A minibinder against a Strongyloides mitochondrial import inner membrane translocase subunit

The binder covers a largely nonpolar surface formed by two target helices, together with the loop that joins them. Serines, threonines and acidic side chains lie among the nonpolar residues. The target is a mitochondrial import inner membrane translocase subunit from Strongyloides, possibly one domain of it, and the binder is a helical protein of 82 residues.

Target sequence: MESMLDLEELKKLSPDQQKQVLASVQQQAVLQQASTLITDLSEKCTTACIKSPGESLVKSEQQCLTRCMDRYMESWNYVSQVLQSRIMPKNSSSYGDLSGGSTFS

Starting binder sequence: MFKEALKKLIKEVLENPEKDFKELFEEYLFKYKKRFLKVGYPSLYEQIQELFQETKNPLKRLILVSFLEKLFEKIEEEKESQ

In silico complex, binder last:
Amino acid sequence: MESMLDLEELKKLSPDQQKQVLASVQQQAVLQQASTLITDLSEKCTTACIKSPGESLVKSEQQCLTRCMDRYMESWNYVSQVLQSRIMPKNSSSYGDLSGGSTFS
Amino acid sequence: MFKEALKKLIKEVLENPEKDFKELFEEYLFKYKKRFLKVGYPSLYEQIQELFQETKNPLKRLILVSFLEKLFEKIEEEKESQ
Repeated sequence: MESMLDLEELKKLSPDQQKQVLASVQQQAVLQQASTLITDLSEKCTTACIKSPGESLVKSEQQCLTRCMDRYMESWNYVSQVLQSRIMPKNSSSYGDLSGGSTFS
Repeated sequence: MFKEALKKLIKEVLENPEKDFKELFEEYLFKYKKRFLKVGYPSLYEQIQELFQETKNPLKRLILVSFLEKLFEKIEEEKESQ
């Protein structure tokens, strides 16, 4: 539980100001998680598709990158829903299952 | 720092999904064009830029500019091991 604001400072704010601060903190957390996911996606796709970068990408490498992007975009929609559930204080009791796409090679 | 520039670009796009970020993407791409020219891989950059131009999805565009960073890192690693 990282806090950019002290709880004592938060208590000094009006209820409307508290709502605005909490919404801002939640948005920054979502943006940081999204940034991490995008950079992790690009690293995974580069590692899987491009073993040694040549002067140009061959067609199979270009197709690999495109398919890798598309697969992660589908996973991204799922992860976004899960992240919003965990950030929003709506208690969702659904756990991930094995059909959630864990491996591809 | 290019990591900070990428994080800033991601933040701007995600905070303003209705806004057109063509100029920000082009500025970022231009910096990488110069870097790939210096290390001798301009064709590799051009191919990624072609993929970038083929997609209109802002999220795919963010992923493609992240690929440029990772490809550049791989090129530098291979040059250092020579």

In the starting design, binder helix 1 meets target L31, S35 and I38, helix 3 lies along the target loop at E55 to L57, and helix 4 touches both target helices and the loop. All structures and binding effects here are computed, and only experiments could confirm them. Each candidate is made from the running best and compared with it. Residues belong to the binder unless marked as the target's.

1. L59M is predicted to bind about as well as the starting design. Methionine rests against target M73 and W76 just as leucine does, suggesting that either nonpolar side chain suits this patch. Elsewhere, the salt bridge from K70 to target E43 disappears. The substitution is not kept.

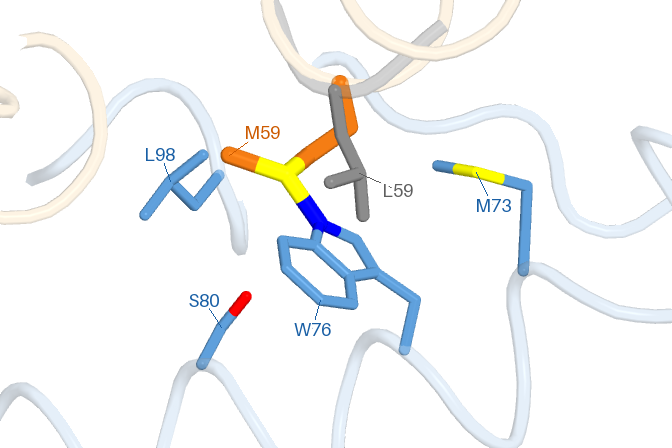
L59M beside target M73 and W76, with the old side chain gray, the new one orange and target residues blue. Each close-up shows one of several predicted models, with close polar atoms joined by dashes; the text goes by what most predictions agree on, which may be fewer bonds.

2. L14V/L62Y is predicted to bind worse and is dropped. L14 normally touches target L31, and L62 touches target I38, but the candidate cannot be placed reliably on the target. Valine may be too short or tyrosine too bulky, and the two effects cannot be separated.

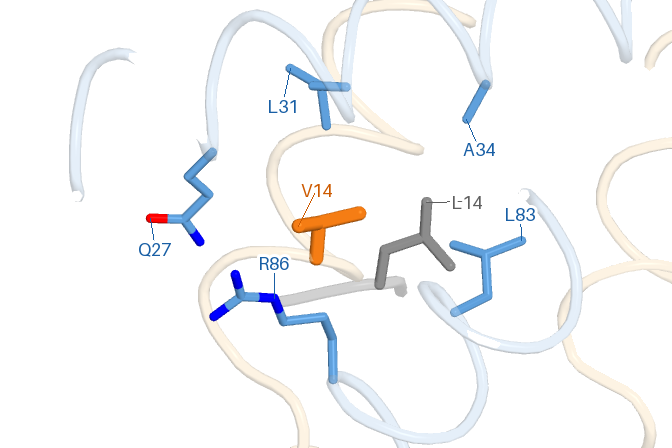
L14V with target Q27, L31 and A34.

3. With K60N, predicted binding is worse, so lysine stays. Its long chain lies against target M69 and M73 while its charged tip pairs with target D70. The new binding mode is uncertain, but a short, neutral asparagine probably serves neither purpose.

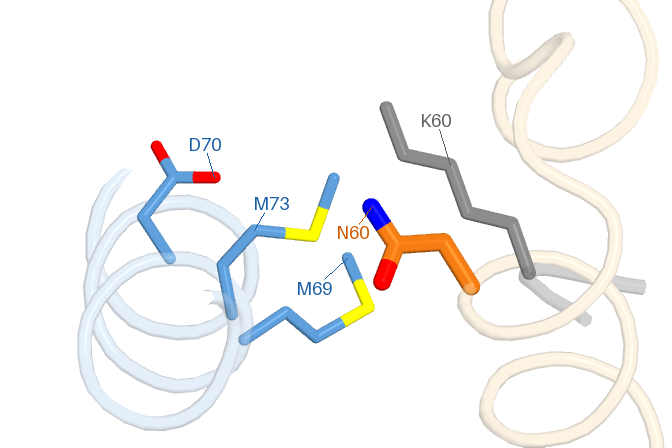
K60N with target M69, D70 and M73.

4. Y41W/N57S/E78F is predicted to bind worse and is set aside. In the running best, Y41 covers target G54 and E55, N57 grazes target M73, and E78 contacts target S52 and P53, hydrogen bonding to the serine. No dependable complex emerges to show which substitution is responsible.

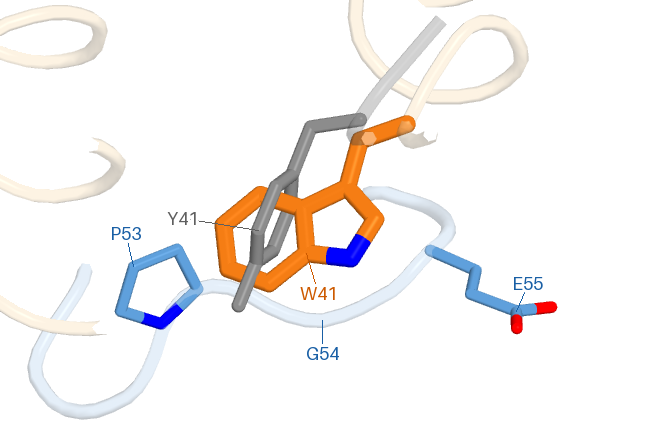
Y41W with target P53, G54 and E55.

5. L62I leaves predicted binding about the same and is not adopted. Leucine packs against target I38, whereas isoleucine only brushes it, and K70 loses its salt bridge to target E43. Close packing at position 62 therefore seems dispensable.

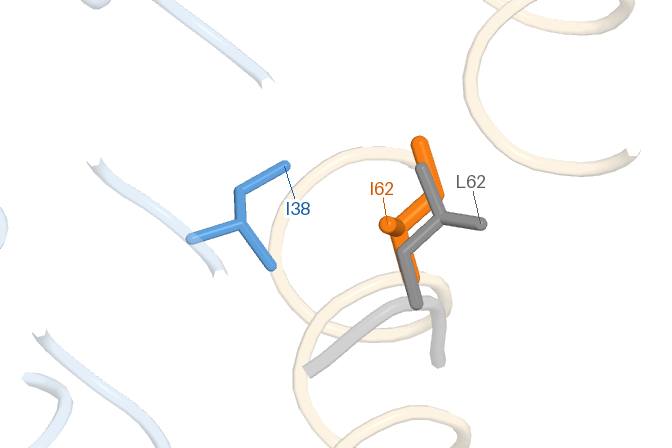
L62I beside target I38.

6. The F67W candidate is predicted to bind worse, and phenylalanine is retained. Its ring sits among target S42, C45, L65 and M69, spanning both helices. Tryptophan yields no trustworthy placement, perhaps because its larger ring overfills that space.

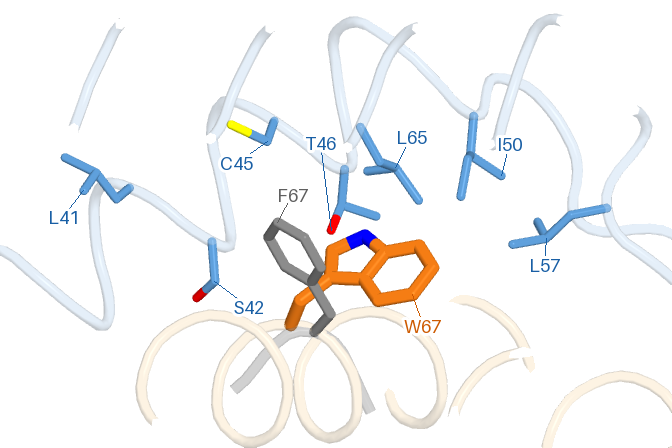
F67W overlaid on the earlier design's pose, with target S42, C45, L65 and neighbours.

7. S43G makes no appreciable difference to predicted binding. Serine only skims target E55 and S56. Glycine forms a backbone hydrogen bond with target E55, and L44 gains contact with target G54. These additions bring no evident net benefit, and the running best is unchanged.

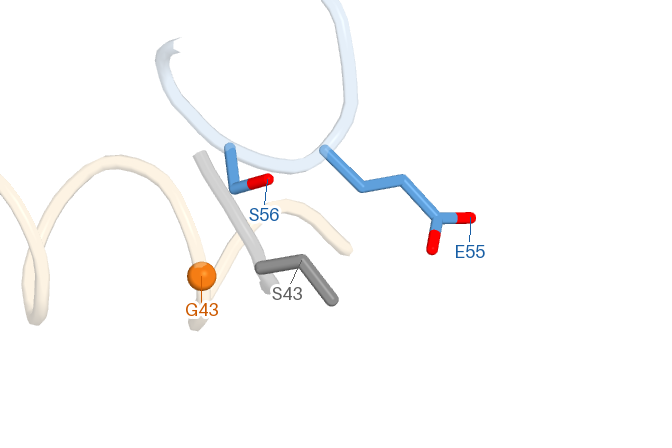
S43G with target E55 and S56.

8. L51F/L59P is predicted to bind much like the running best and is not carried forward. Position 51 trades a marginal contact with target T66 for packing against target Q62, while proline keeps leucine's contacts with target M73 and W76. L14 also reaches target W76 and S80, and L62 reaches target W76. The contacts do not explain why this extra packing brings no gain.

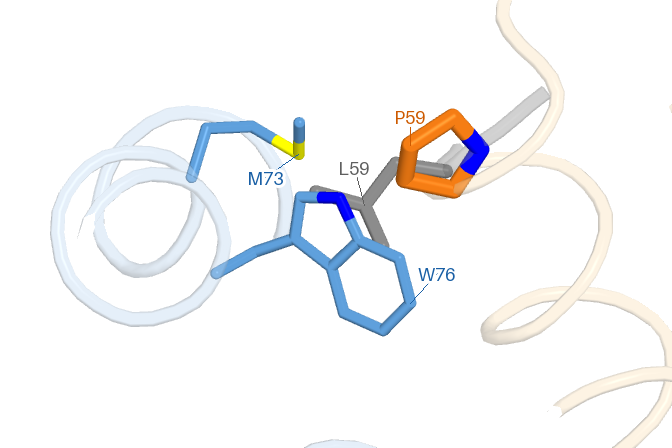
L59P with target M73 and W76, the old binder overlaid on the new pose.

9. K74P is predicted to bind worse and is discarded. Lysine lies against target T46 and P53, while the proline candidate has no well-defined position on the target. Proline lacks the backbone hydrogen bond donor that a helix uses, so it may distort helix 4.

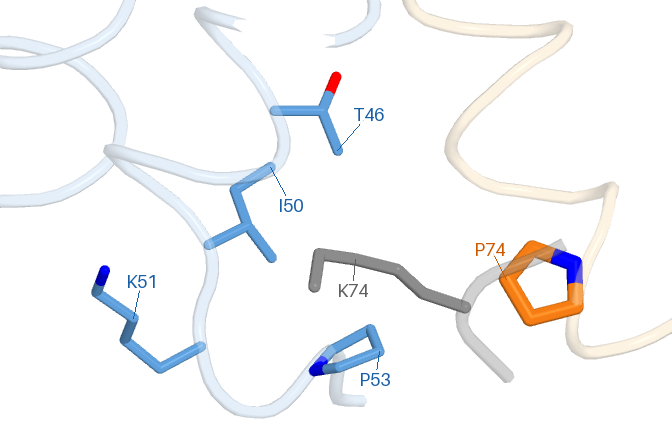
K74P with target T46, I50, K51 and P53.

10. E78A is predicted to bind better and becomes the running best. Glutamate hydrogen bonds to target S52 and touches target P53, whereas alanine makes no lasting contact. L59 also loses target W76, and E73 comes close to the like-charged target E43. These contacts do not account for the gain, although alanine's preference for helices might contribute.

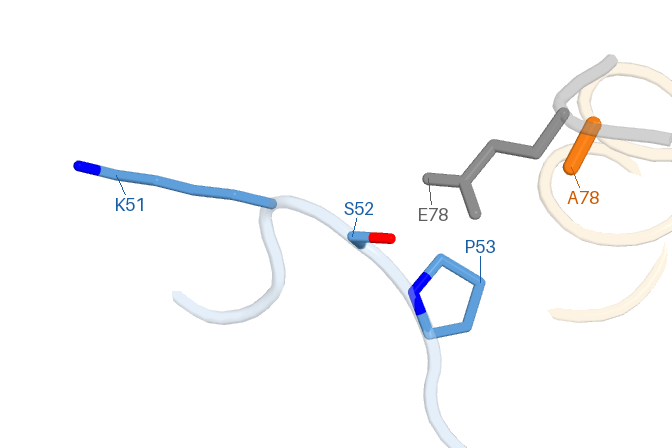
E78A with target K51, S52 and P53.

11. For Q47L/L64F, predicted binding is far worse, and neither substitution is kept. Q47 packs along target S56 and L57 and hydrogen bonds to the latter's backbone, while L64 touches target M69. The candidate's placement is unresolved. A leucine side chain cannot make that hydrogen bond, a plausible cause that this pair does not isolate.

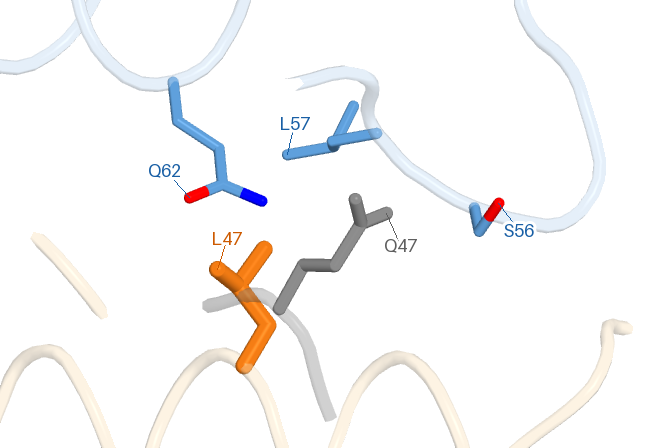
Q47L with target S56, L57 and Q62.

12. K60H is predicted to bind worse, so K60 again stays. No reliable structure shows what becomes of its packing on target M69 and M73 or its salt bridge to target D70. Histidine is shorter than lysine and mostly uncharged, so this result and K60N both suggest a need for reach and positive charge.

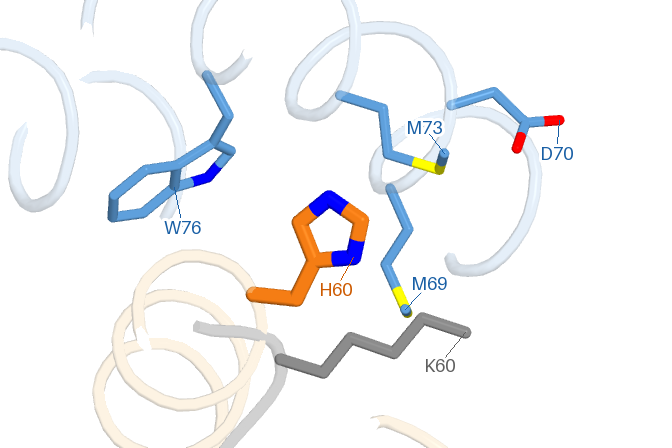
K60H with target M69, D70, M73 and W76.

13. With L44I, the design is predicted to bind better, and the substitution joins E78A in the running best. Both side chains contact target E55, S56 and L57. Elsewhere, E15 gains target L31, Q47 gains target Q62, and L71 gains target T46. Isoleucine branches nearer the backbone, which may seat the binder more favorably against the loop.

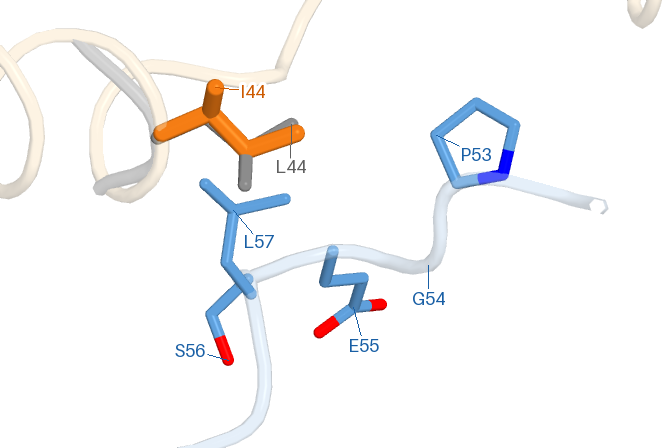
L44I with target P53 to L57, the old binder overlaid on the new pose.

14. L71Q is predicted to bind far worse and is dropped. Leucine packs against target T46 here, and against target I50 in the starting design. Glutamine gives no convincing complex, possibly because burying a polar amide in this spot is costly.

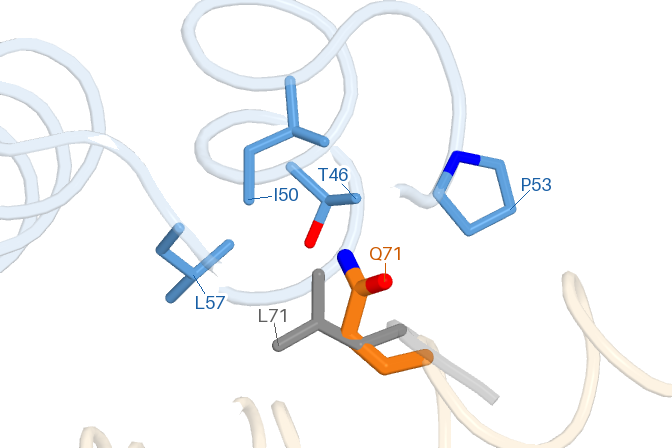
L71Q with target T46, I50, P53 and L57.

15. P17A/E73R/K74N is predicted to bind far worse, leaving the running best in place. Beforehand, P17 touches target I87, E73 has no persistent partner, and K74 lies on target T46 and T47. The new contacts cannot be established. Losing K74 could explain both this result and K74P, but the other substitutions may contribute.

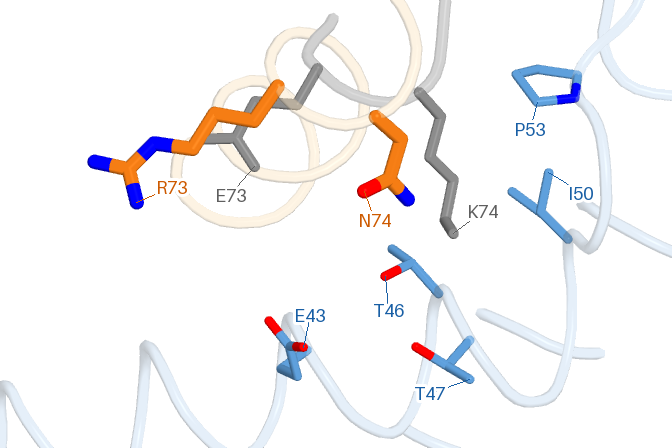
E73R/K74N with target E43, T46 and T47.

16. K7M/F67E is predicted to bind worse and is not kept. K7 scarcely reaches target S35, whereas methionine packs on target L31 and Q32. Glutamate at 67 still touches target S42 and hydrogen bonds to target T46, but loses the ring's contacts with target C45, L65 and M69. Contacts elsewhere on helices 1 and 4 are both gained and lost. Placing a charge in a largely nonpolar site is the likelier cost, though it is not tested alone.

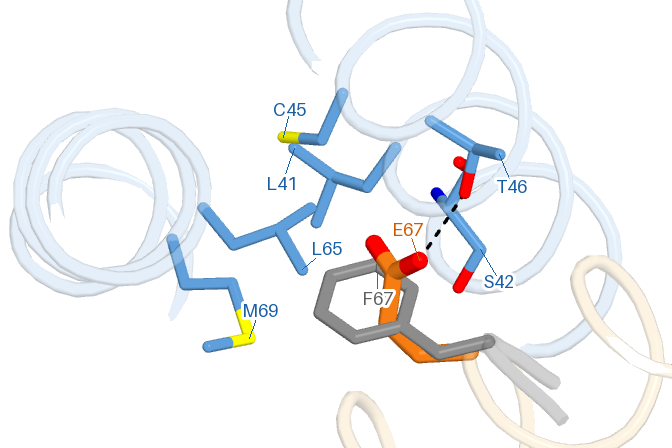
F67E with target S42, C45, T46, L65 and M69.

17. Q47N/L64Y is predicted to bind better, and both substitutions enter the running best. Asparagine gives up target S56 but keeps contact with target L57 and Q62, including the hydrogen bond to the leucine's backbone. Tyrosine, like the leucine it replaces, rests on target M69. I48 gains target L57, and P58 gains target I87. The contrast with Q47L/L64F suggests that an amide at 47 matters, although the tyrosine hydroxyl could also play a part.

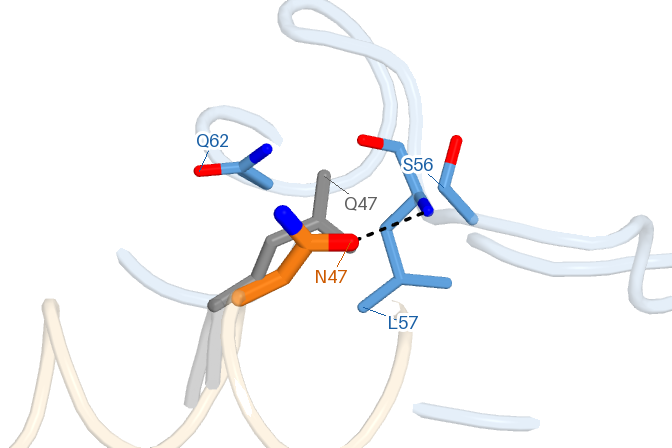
Q47N with target S56, L57 and Q62.

18. Predicted binding is better with M1S/K11F/S43G, which becomes the running best. Position 1 makes no stable contact in either form. Nor does K11, but phenylalanine there packs against target Q27 and L31. Position 43 goes from packing on target S56 to grazing target E55 and S56. F2 and K3 gain target T39, and K3 makes a backbone hydrogen bond with target S35, while L14 loses target L31 and L83 and P17 loses target R86. The new aromatic packing may help, especially as S43G alone is neutral in an earlier background, but K11F is not isolated.

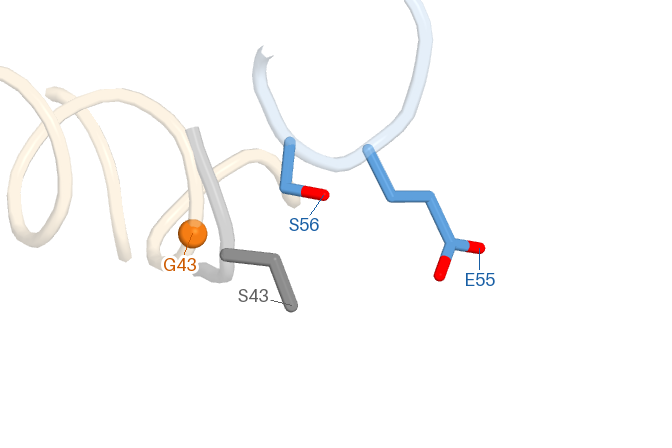
S43G beside target E55 and S56.

19. L59M/K70E/E80A is predicted to bind about the same, so the running best stands. Methionine keeps target W76 but loses target I38 and M73. Glutamate at 70 still packs on target S42, E43 and T46 without lysine's salt bridge, and position 80 has no consistent contact either way. F11 gains target Q32 and S35 and L14 regains target L31, while F2 and K3 lose their new contacts. The salt bridge appears dispensable, unless other changes compensate.

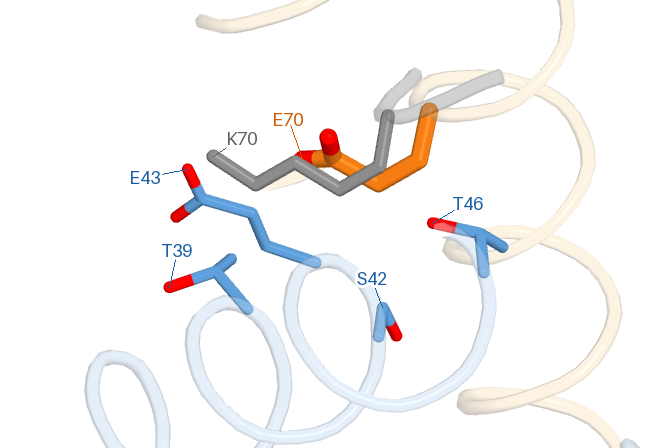
K70E with target T39, S42, E43 and T46.

The overall best is candidate 18, which carries M1S/K11F/S43G/L44I/Q47N/L64Y/E78A. It is predicted to bind far better than the starting design, and its interface is modelled with confidence.

Final binder sequence: SFKEALKKLIFEVLENPEKDFKELFEEYLFKYKKRFLKVGYPGIYENIQELFQETKNPLKRLIYVSFLEKLFEKIEEAKESQ

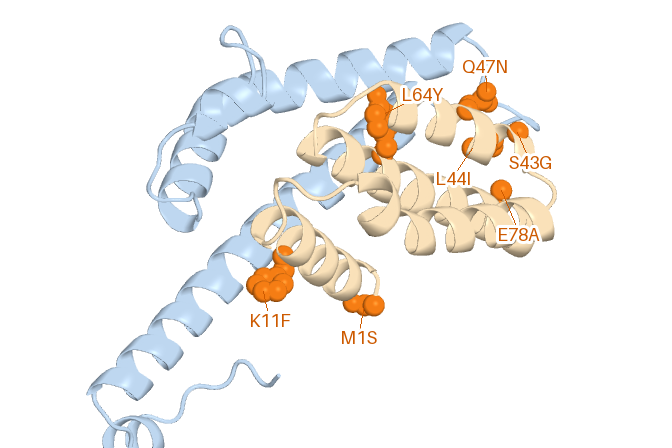
The final complex, with the target pale blue, the binder pale orange and side chains that differ from the start as orange spheres.

Against this target, the predictions favor a nonpolar face on helix 4: phenylalanine at 67 between the target helices, leucine at 71 against target T46 and I50, and I63 and Y64 near target M69. Beside that face, they favor a long, positive side chain at 60 for target D70, and probably lysine at 74. Along the target loop, they prefer isoleucine at 44 and, apparently, an amide at 47 that bonds to the backbone of target L57. Alanine is preferred to glutamate at 78, and the best design sets I10 and F11 against target L31. Position 59 accepts several nonpolar residues, and the charge at 70 seems less important. The predictions argue against shorter neutral residues at 60, extra bulk or probably a negative charge at 67, a polar residue at 71 and proline at 74.